# Shaping a nanobody against a Streptacidiphilus dehydratase

An aspartate sits at the end of a helix near the C-terminus of 4a-hydroxytetrahydrobiopterin dehydratase from Streptacidiphilus, its negative charge right beside a patch of leucines and alanines. This is the surface our nanobody faces. Every structure and outcome here comes from a computational model, so the effects are plausible but untested.

Target: MMREPLADAAVTQGLASAPGWSREGDSLVAAYKPGRDRVLAFYTALAALEDELNHHATVTILYGSVALRVNTHDAGDRITATDLRFAERVAALAKDLDVPNT

Starting nanobody: EVQLVESGGGLVQTGGSLRLSCTASGSDSLIHKMGWYRQVPGTQYELVAGIHLLGNIKYEDSVKGRFTISRDNAKNTLYLQMNSLKPEDTGMYYCAGKTVASELSSWGQGTQVTVSS

Here is the predicted structure of the unmutated complex.
């Protein structure tokens, strides 16, 4: 089974389907501001989605903000199509929950 | 897949009240938003009221002040309290819910509400 990091152009094209996400080095990143009162509920939904996708980001919670960083460890810690699908799914979840990007 | 079962519909006179219930079962996936939709025959489905996990509530303009959506503490049952009912509220009412596992909403089979003059 072959796994291949995406070329830079493919990452750029895929990000068009994940509003609020961008590339930082070998990772995709986004930040959300659900607010302090809603941050735990938002993370609960994020964690459930991560488990459903069997793909997990580095998640940093600072007061009312949530930052995500994701890549594919078994592809040498680089960006794959799985990361782009993850970003798209998280963006859709945030939209469903009225959670804006920072 | 989540299963949604509505109840509480019926025939009521103008000015009356009904309380719809929707019970969710059959899924381990988190339901992050739910809502009530209605269809008058020959029309498109319209959102009547919605609520999501972070607590935001949305109502169609024509039902504001008359209908109240609420959710059980257990998060397995959604309610719609319908007061001051009008003949224009007549239609089939559906519960819809979306889980984090699915990109699409699941729908119940509906419960009929008929408001007579």
């Amino acid at each position: 089974m072959m796994r291949e990091p995406l070329a830079d152009a493919a990452v750029t094209q895929g990000l068009a389907s994940a509003p609020g996400w961008s590339r930082e080095g070998d990772s995709l990143v986004a930040a959300y501001k659900p607010g302090r009162d809603r941050v735990l509920a938002f993370y609960t939904a994020l964690a459930a989605l991560e488990d459903e996708l069997n793909h997990h980001a580095t998640v940093t919670i600072l007061y009312g903000s949530v930052a995500l960083r994701v890549n594919t460890h078994d592809a040498g810690d680089r960006i794959t199509a799985t990361d782009l699908r993850f970003a798209e799914r998280v963006a859709a979840l945030a939209k469903d929950l009225d959670v804006p990007n920072t | 897949e989540v299963q949604l079962v509505e109840s509480g519909g019926g025939l009521v006179q103008t000015g009356g009240s009904l309380r719809l219930s929707c019970t969710a079962s059959g899924s381990d996936s988190l339901i992050h938003k739910m809502g009530w939709y209605r269809q008058v025959p020959g029309t498109q489905y319209e959102l009547v009221a919605g609520i999501h996990l972070l607590g935001n509530i949305k109502y169609e303009d024509s039902v504001k002040g008359r209908f109240t959506i609420s959710r059980d503490n257990a998060k397995n049952t959604l309610y719609l309290q319908m007061n001051s009912l009008k003949p224009e509220d007549t239609g089939m009412y559906y519960c819809a819910g979306k889980t984090v596992a699915s990109e699409l909403s699941s729908w119940g089979q509906g419960t009929q509400v008929t408001v007579s003059s």

Residues are numbered sequentially along each chain, without an antibody numbering scheme.

That aspartate, D96, starts out in salt bridges with the binder's K33 and K98. The binder's L30 and V100 rest on the target helix spanning A41 to E52, while its CDR2 loop reaches the target's R38, L97 and D98. Each trial edits the binder and is compared with the incumbent, the best design so far.

## K33H/L54E

With K33H/L54E, predicted affinity decreases sharply. The model finds no convincing way to dock the variant. In the incumbent, CDR1's K33 pairs with the target's D96, and CDR2's L54 nestles against the target's R38, A41, F42 and L97. Giving up a positive charge could hurt, as could putting a carboxylate in a greasy spot.

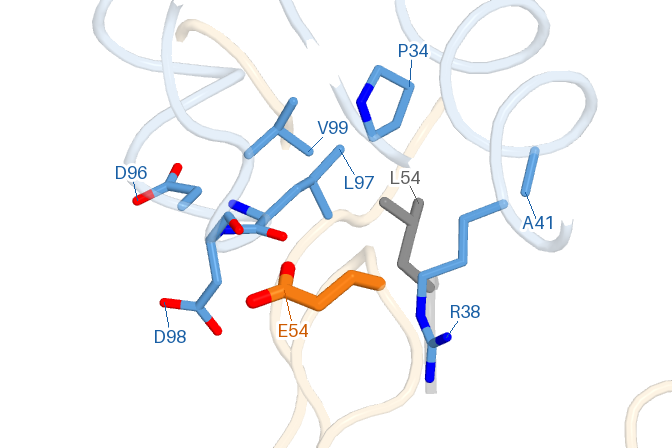
L54E, overlaid on the earlier pose near the target's R38, A41 and L97, with the old side chain gray, the new one orange and the target blue. Only one of the repeated predictions is pictured each time, with dashes for its possible hydrogen bonds; only those that persist from model to model count as bonds in the text.

## L53Y

L53Y leaves predicted binding about the same. In CDR2, leucine only grazes the target, whereas tyrosine lies against its A41, T44 and A45. The binder's L30 loses contact with T44, however, so one contact may simply replace another. L53 stays.

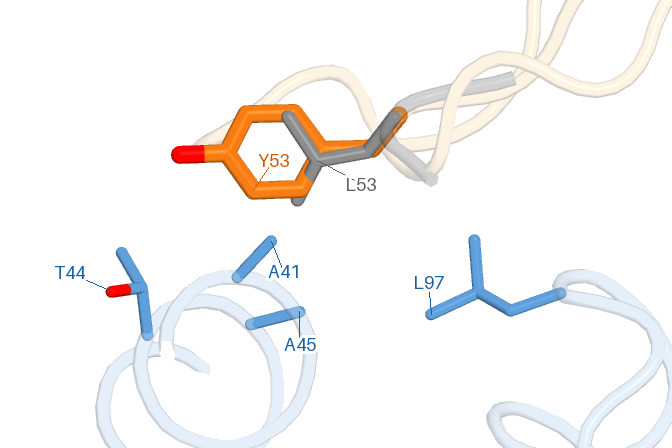
L53Y beside the target's A41, T44, A45 and L97.

## L30H/L54R

L30H/L54R is predicted to bind far worse, and no reliable pose emerges. CDR1's L30 normally covers the target's T44, A45 and A48. Both edits replace a leucine with something polar, and arginine also brings positive charge toward the target's R38. Either could be responsible.

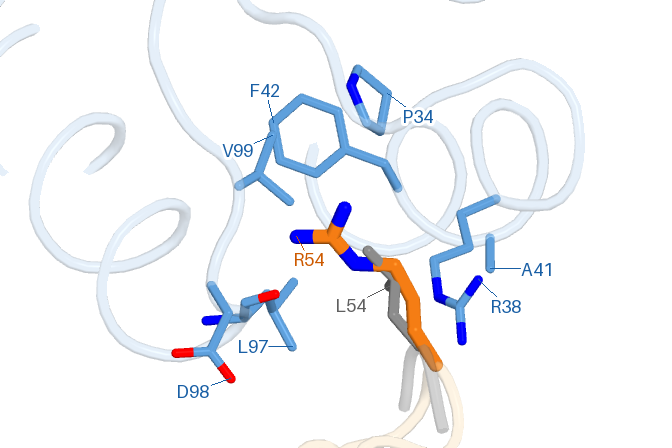
L54R overlaid on the earlier pose, near the target's R38, F42 and L97.

## L54F/V100L

The predicted effect of L54F/V100L is strongly negative. The complex is too uncertain to read contacts from. CDR3's V100 had fitted against the target's A48 and L49, with its backbone hydrogen-bonded to R89. Both replacements are hydrophobic but larger, so crowding is a possible cause.

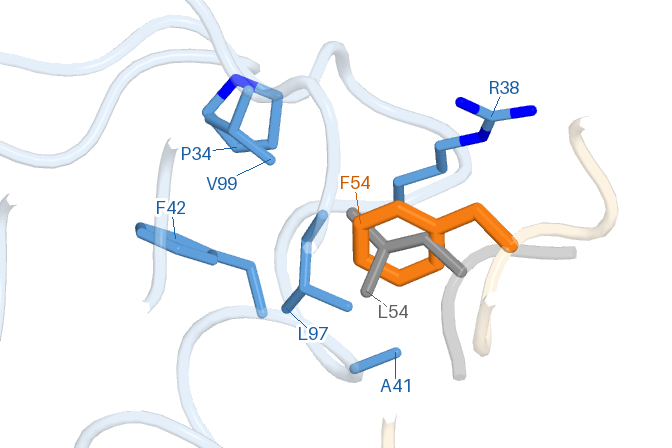
L54F among the target's R38, A41, F42 and L97.

## S29R/L54F

S29R/L54F is also a much poorer predicted binder, without a trustworthy pose. CDR1's S29 only brushes the target's E52. The edit shared with the previous trial casts suspicion on phenylalanine at 54, though neither trial isolates it.

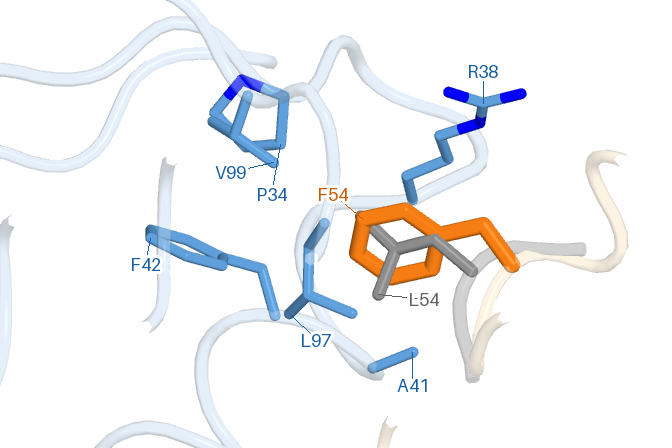
L54F with the target's P34, R38, F42 and V99.

## H52N

H52N is predicted to boost binding and becomes the incumbent. In CDR2, histidine touches the target's L97 and hydrogen-bonds to its backbone and to D98. Asparagine keeps all this and adds a bond to the backbone of D96, while the binder's N56 gains one to the backbone of L97. A compact amide probably suits the exposed carbonyls at this helix end.

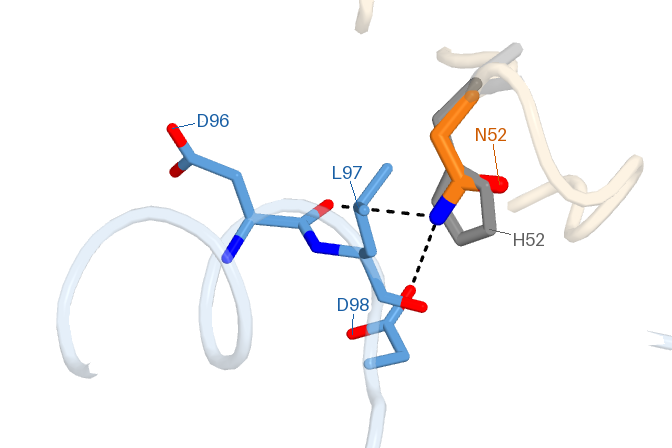
H52N next to the target's D96, L97 and D98.

## D28T

D28T makes no real difference to predicted affinity and is not kept. Neither residue at this CDR1 position makes lasting contact with the target.

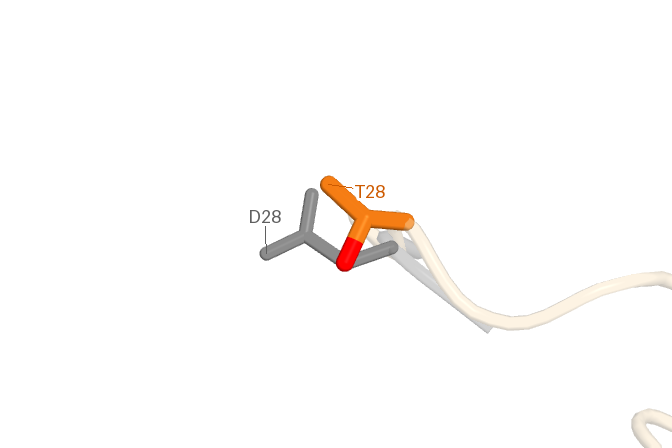
D28T, with no target residue close enough to draw.

## N56V

Predicted binding holds level with N56V. CDR2's asparagine hydrogen-bonds to the target's R38 and the backbone of L97, while valine just leans on D98. Those bonds seem replaceable, but N56 remains.

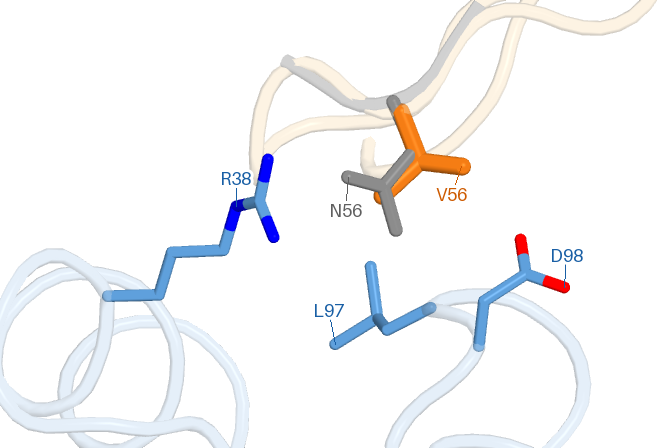
N56V near the target's R38, L97 and D98.

## H32Y

The predicted effect of H32Y is neutral, so the incumbent stands. In CDR1, tyrosine reproduces histidine's packing against the target's L93, D96 and L97 and its hydrogen bond to D96. The binder's K98 loses its packing against D96, at no evident net cost.

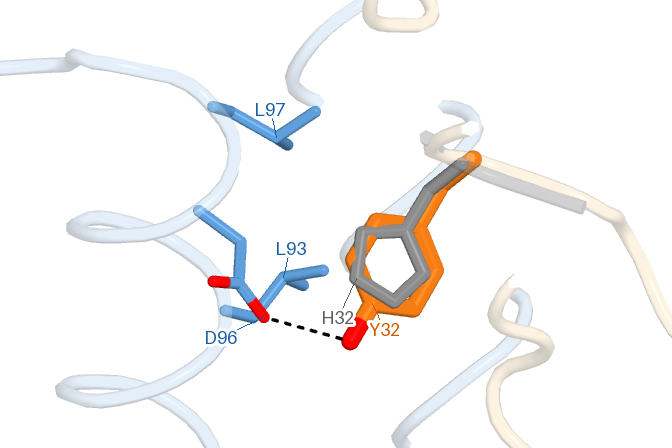
H32Y against the target's L93, D96 and L97.

## A101F

A101F is predicted to diminish binding greatly. CDR3's alanine touches only the target's E52, and phenylalanine adds contact with A48 and a backbone hydrogen bond to R89. Across the interface, though, the binder's L54 parts from the target's F42, and N56 loses its bond to L97. The ring may shift the whole nanobody, spoiling CDR2's fit.

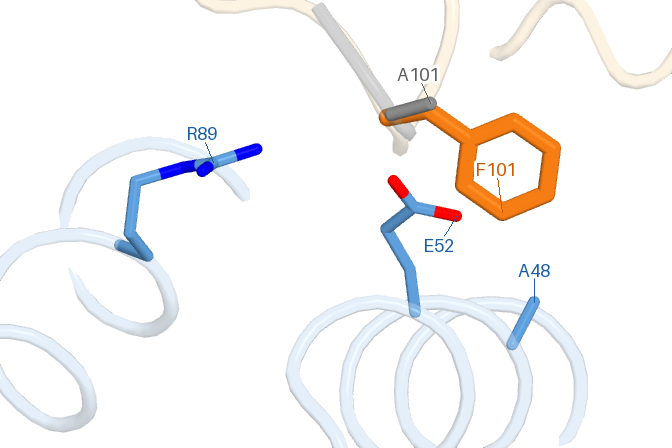
A101F beside the target's A48, E52 and R89.

## H32V/L54V

H32V/L54V is predicted to bind about as well as the incumbent and is set aside. V32 retains only the target's L93, giving up D96 and L97. V54 preserves all of leucine's contacts, including the backbone hydrogen bond to R38, which suggests that a smaller aliphatic side chain fits there too.

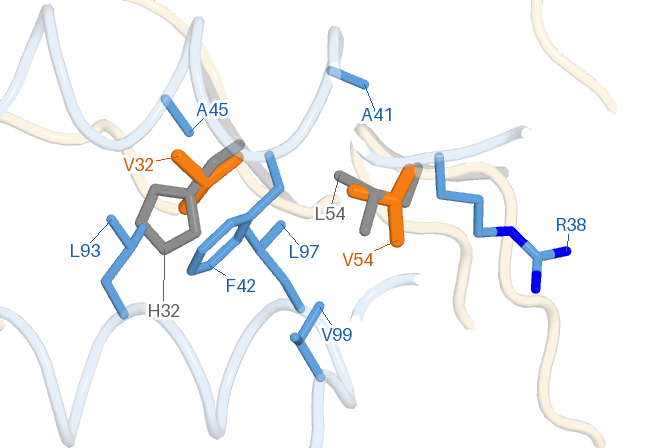
H32V/L54V with the target's R38, A41, F42, L93 and L97.

## S29L

Predicted affinity decreases with S29L. Serine's faint contact with the target's E52 disappears, leucine finds no steady partner, and the neighboring L30 comes away from the target's A48. The edit may disturb how CDR1 presents L30.

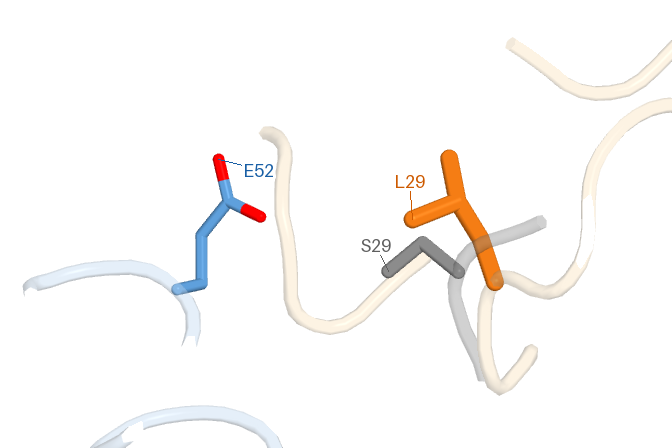
S29L near the target's E52.

## H32I

H32I yields a better predicted binder, the new incumbent. Isoleucine still sits against the target's L93 and D96 but lacks histidine's L97 contact and hydrogen bond to D96. The contacts alone don't explain the gain, though a branched hydrocarbon may be a good match for L93.

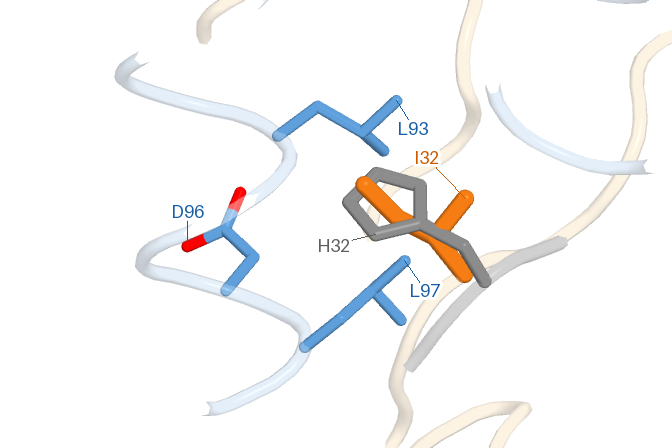
H32I beside the target's L93, D96 and L97.

## I32V/L53Y

With I32V/L53Y, predicted affinity increases, and both edits carry forward. V32 touches the target's L97 as well as L93 and D96. Y53 spreads over the target's A41, T44 and A45, and this time the binder's L30 keeps T44. Both residues appeared in neutral trials on earlier incumbents, so they may depend on each other or on their surroundings.

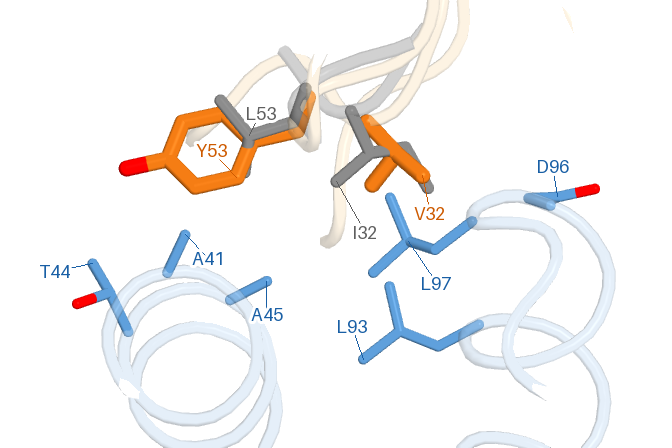
I32V/L53Y against the target's A41, T44, A45, L93, D96 and L97.

## V32W/K58P

V32W/K58P is predicted to bind much worse. Tryptophan keeps the target's L93 but trades D96 and L97 for A45 and L49. Proline removes K58's salt bridge from CDR2 to the target's D98. The binder's N56 swaps its bond to L97 for one to D98, while L30 and A101 lose the target's T44 and E52, respectively. Bulk, lost charge or a strained backbone could each contribute.

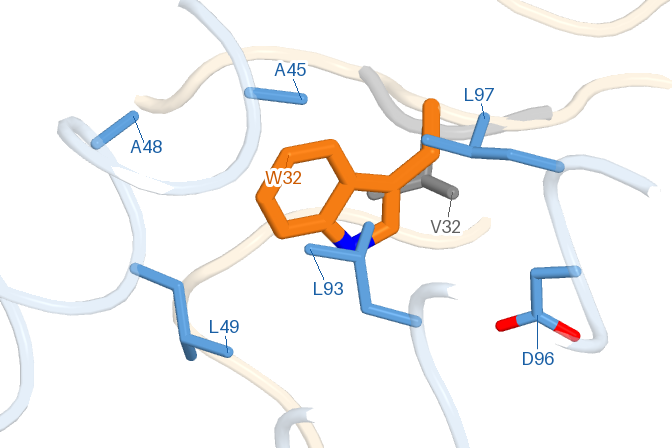
V32W among the target's A45, L49, L93 and D96.

## K98F/S102F

Predicted affinity falls steeply with K98F/S102F, both in CDR3. F98 still touches the target's D96 but cannot form a salt bridge. F102 loses serine's glancing contact with the target's R89, and the binder's E103 loses both its salt bridge to R85 and its packing on R89. The broken charge pairs are a likely cause.

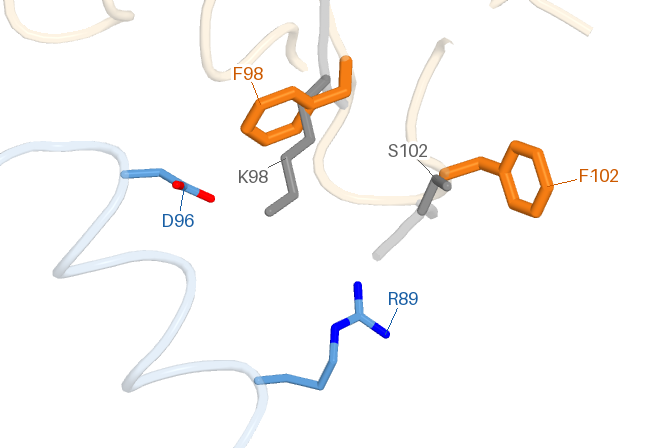
K98F/S102F near the target's R89 and D96.

## L30Y/S102E

L30Y/S102E has a large negative predicted effect. Y30 reaches the target's T44 and A48 but misses A45, and E102 finds no steady partner. The binder's N56 loses its bond to L97, and E103 again leaves the target's R85 and R89. That repeat hints that S102 helps position E103, although it is never edited alone.

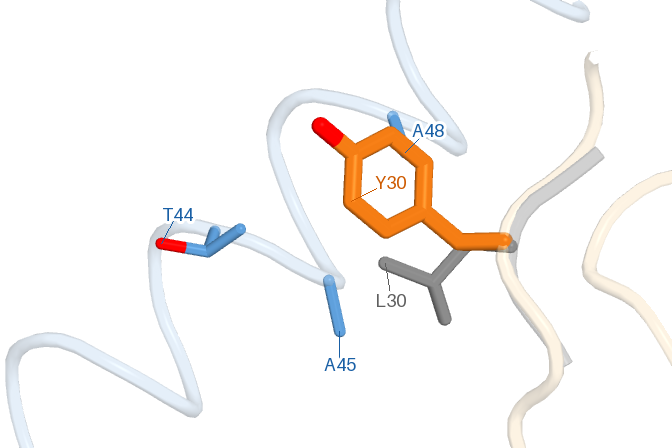
L30Y over the target's T44, A45 and A48.

## N52D/L54R

N52D/L54R is a far poorer predicted binder, with no credible pose. Aspartate cannot donate asparagine's hydrogen bonds to the backbone of the target's D96 and L97, and it may repel D98. Arginine again puts a charge where leucine met the target's F42 and L97. Their effects cannot be separated.

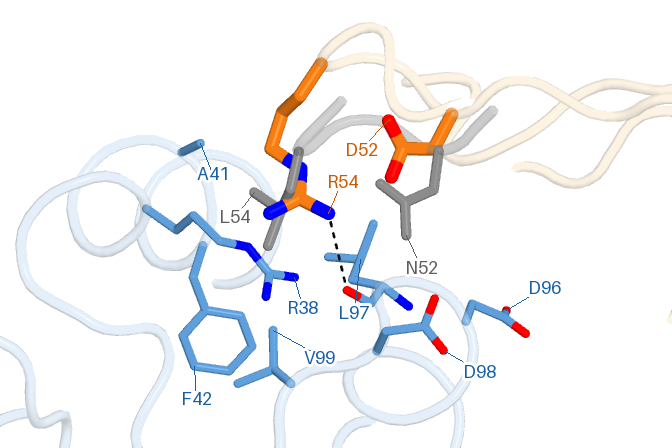
N52D/L54R with the target's R38, F42, D96, L97 and D98.

## What this target wants

The best design carries H32V/H52N/L53Y relative to the start. It is predicted to bind far better, and its interface is modelled with confidence.

Final nanobody: EVQLVESGGGLVQTGGSLRLSCTASGSDSLIVKMGWYRQVPGTQYELVAGINYLGNIKYEDSVKGRFTISRDNAKNTLYLQMNSLKPEDTGMYYCAGKTVASELSSWGQGTQVTVSS

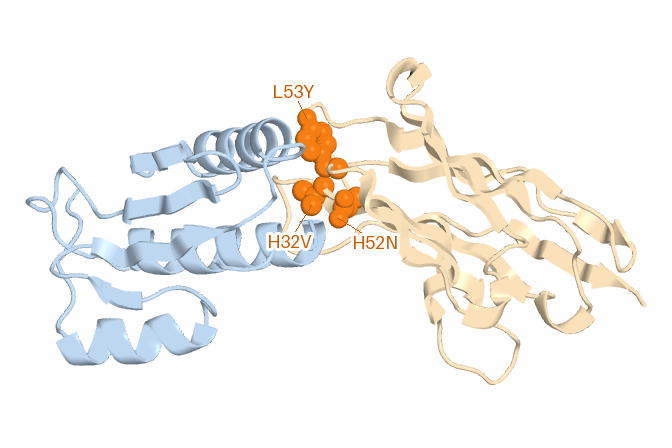
The final complex, with the target pale blue, the binder pale orange and the side chains that differ from the start as orange spheres.

On the target's hydrophobic surface, the predictions favor modest aliphatic side chains: the binder's L30 over T44, A45 and A48, valine or isoleucine at 32 against L93, L54 against F42 and L97, and V100 against A48 and L49. Tyrosine at 53 covers the target's A41, T44 and A45, but its predicted benefit appears only together with V32.

At the helix end, they favor a neutral hydrogen-bond donor, N52, facing the target's backbone. Complementary charges complete the modelled interface: the binder's K33 and K98 with the target's D96, K58 with D98, and E103 with R85. Positions 28 and 56 look more forgiving.

The predictions argue against phenylalanine at 101 and leucine at 29. Less certainly, because these edits come in pairs, they also discourage charged or aromatic residues at 54, replacing L30 or S102, and removing the lysines. A bigger side chain that adds contacts locally can still cost others across the interface.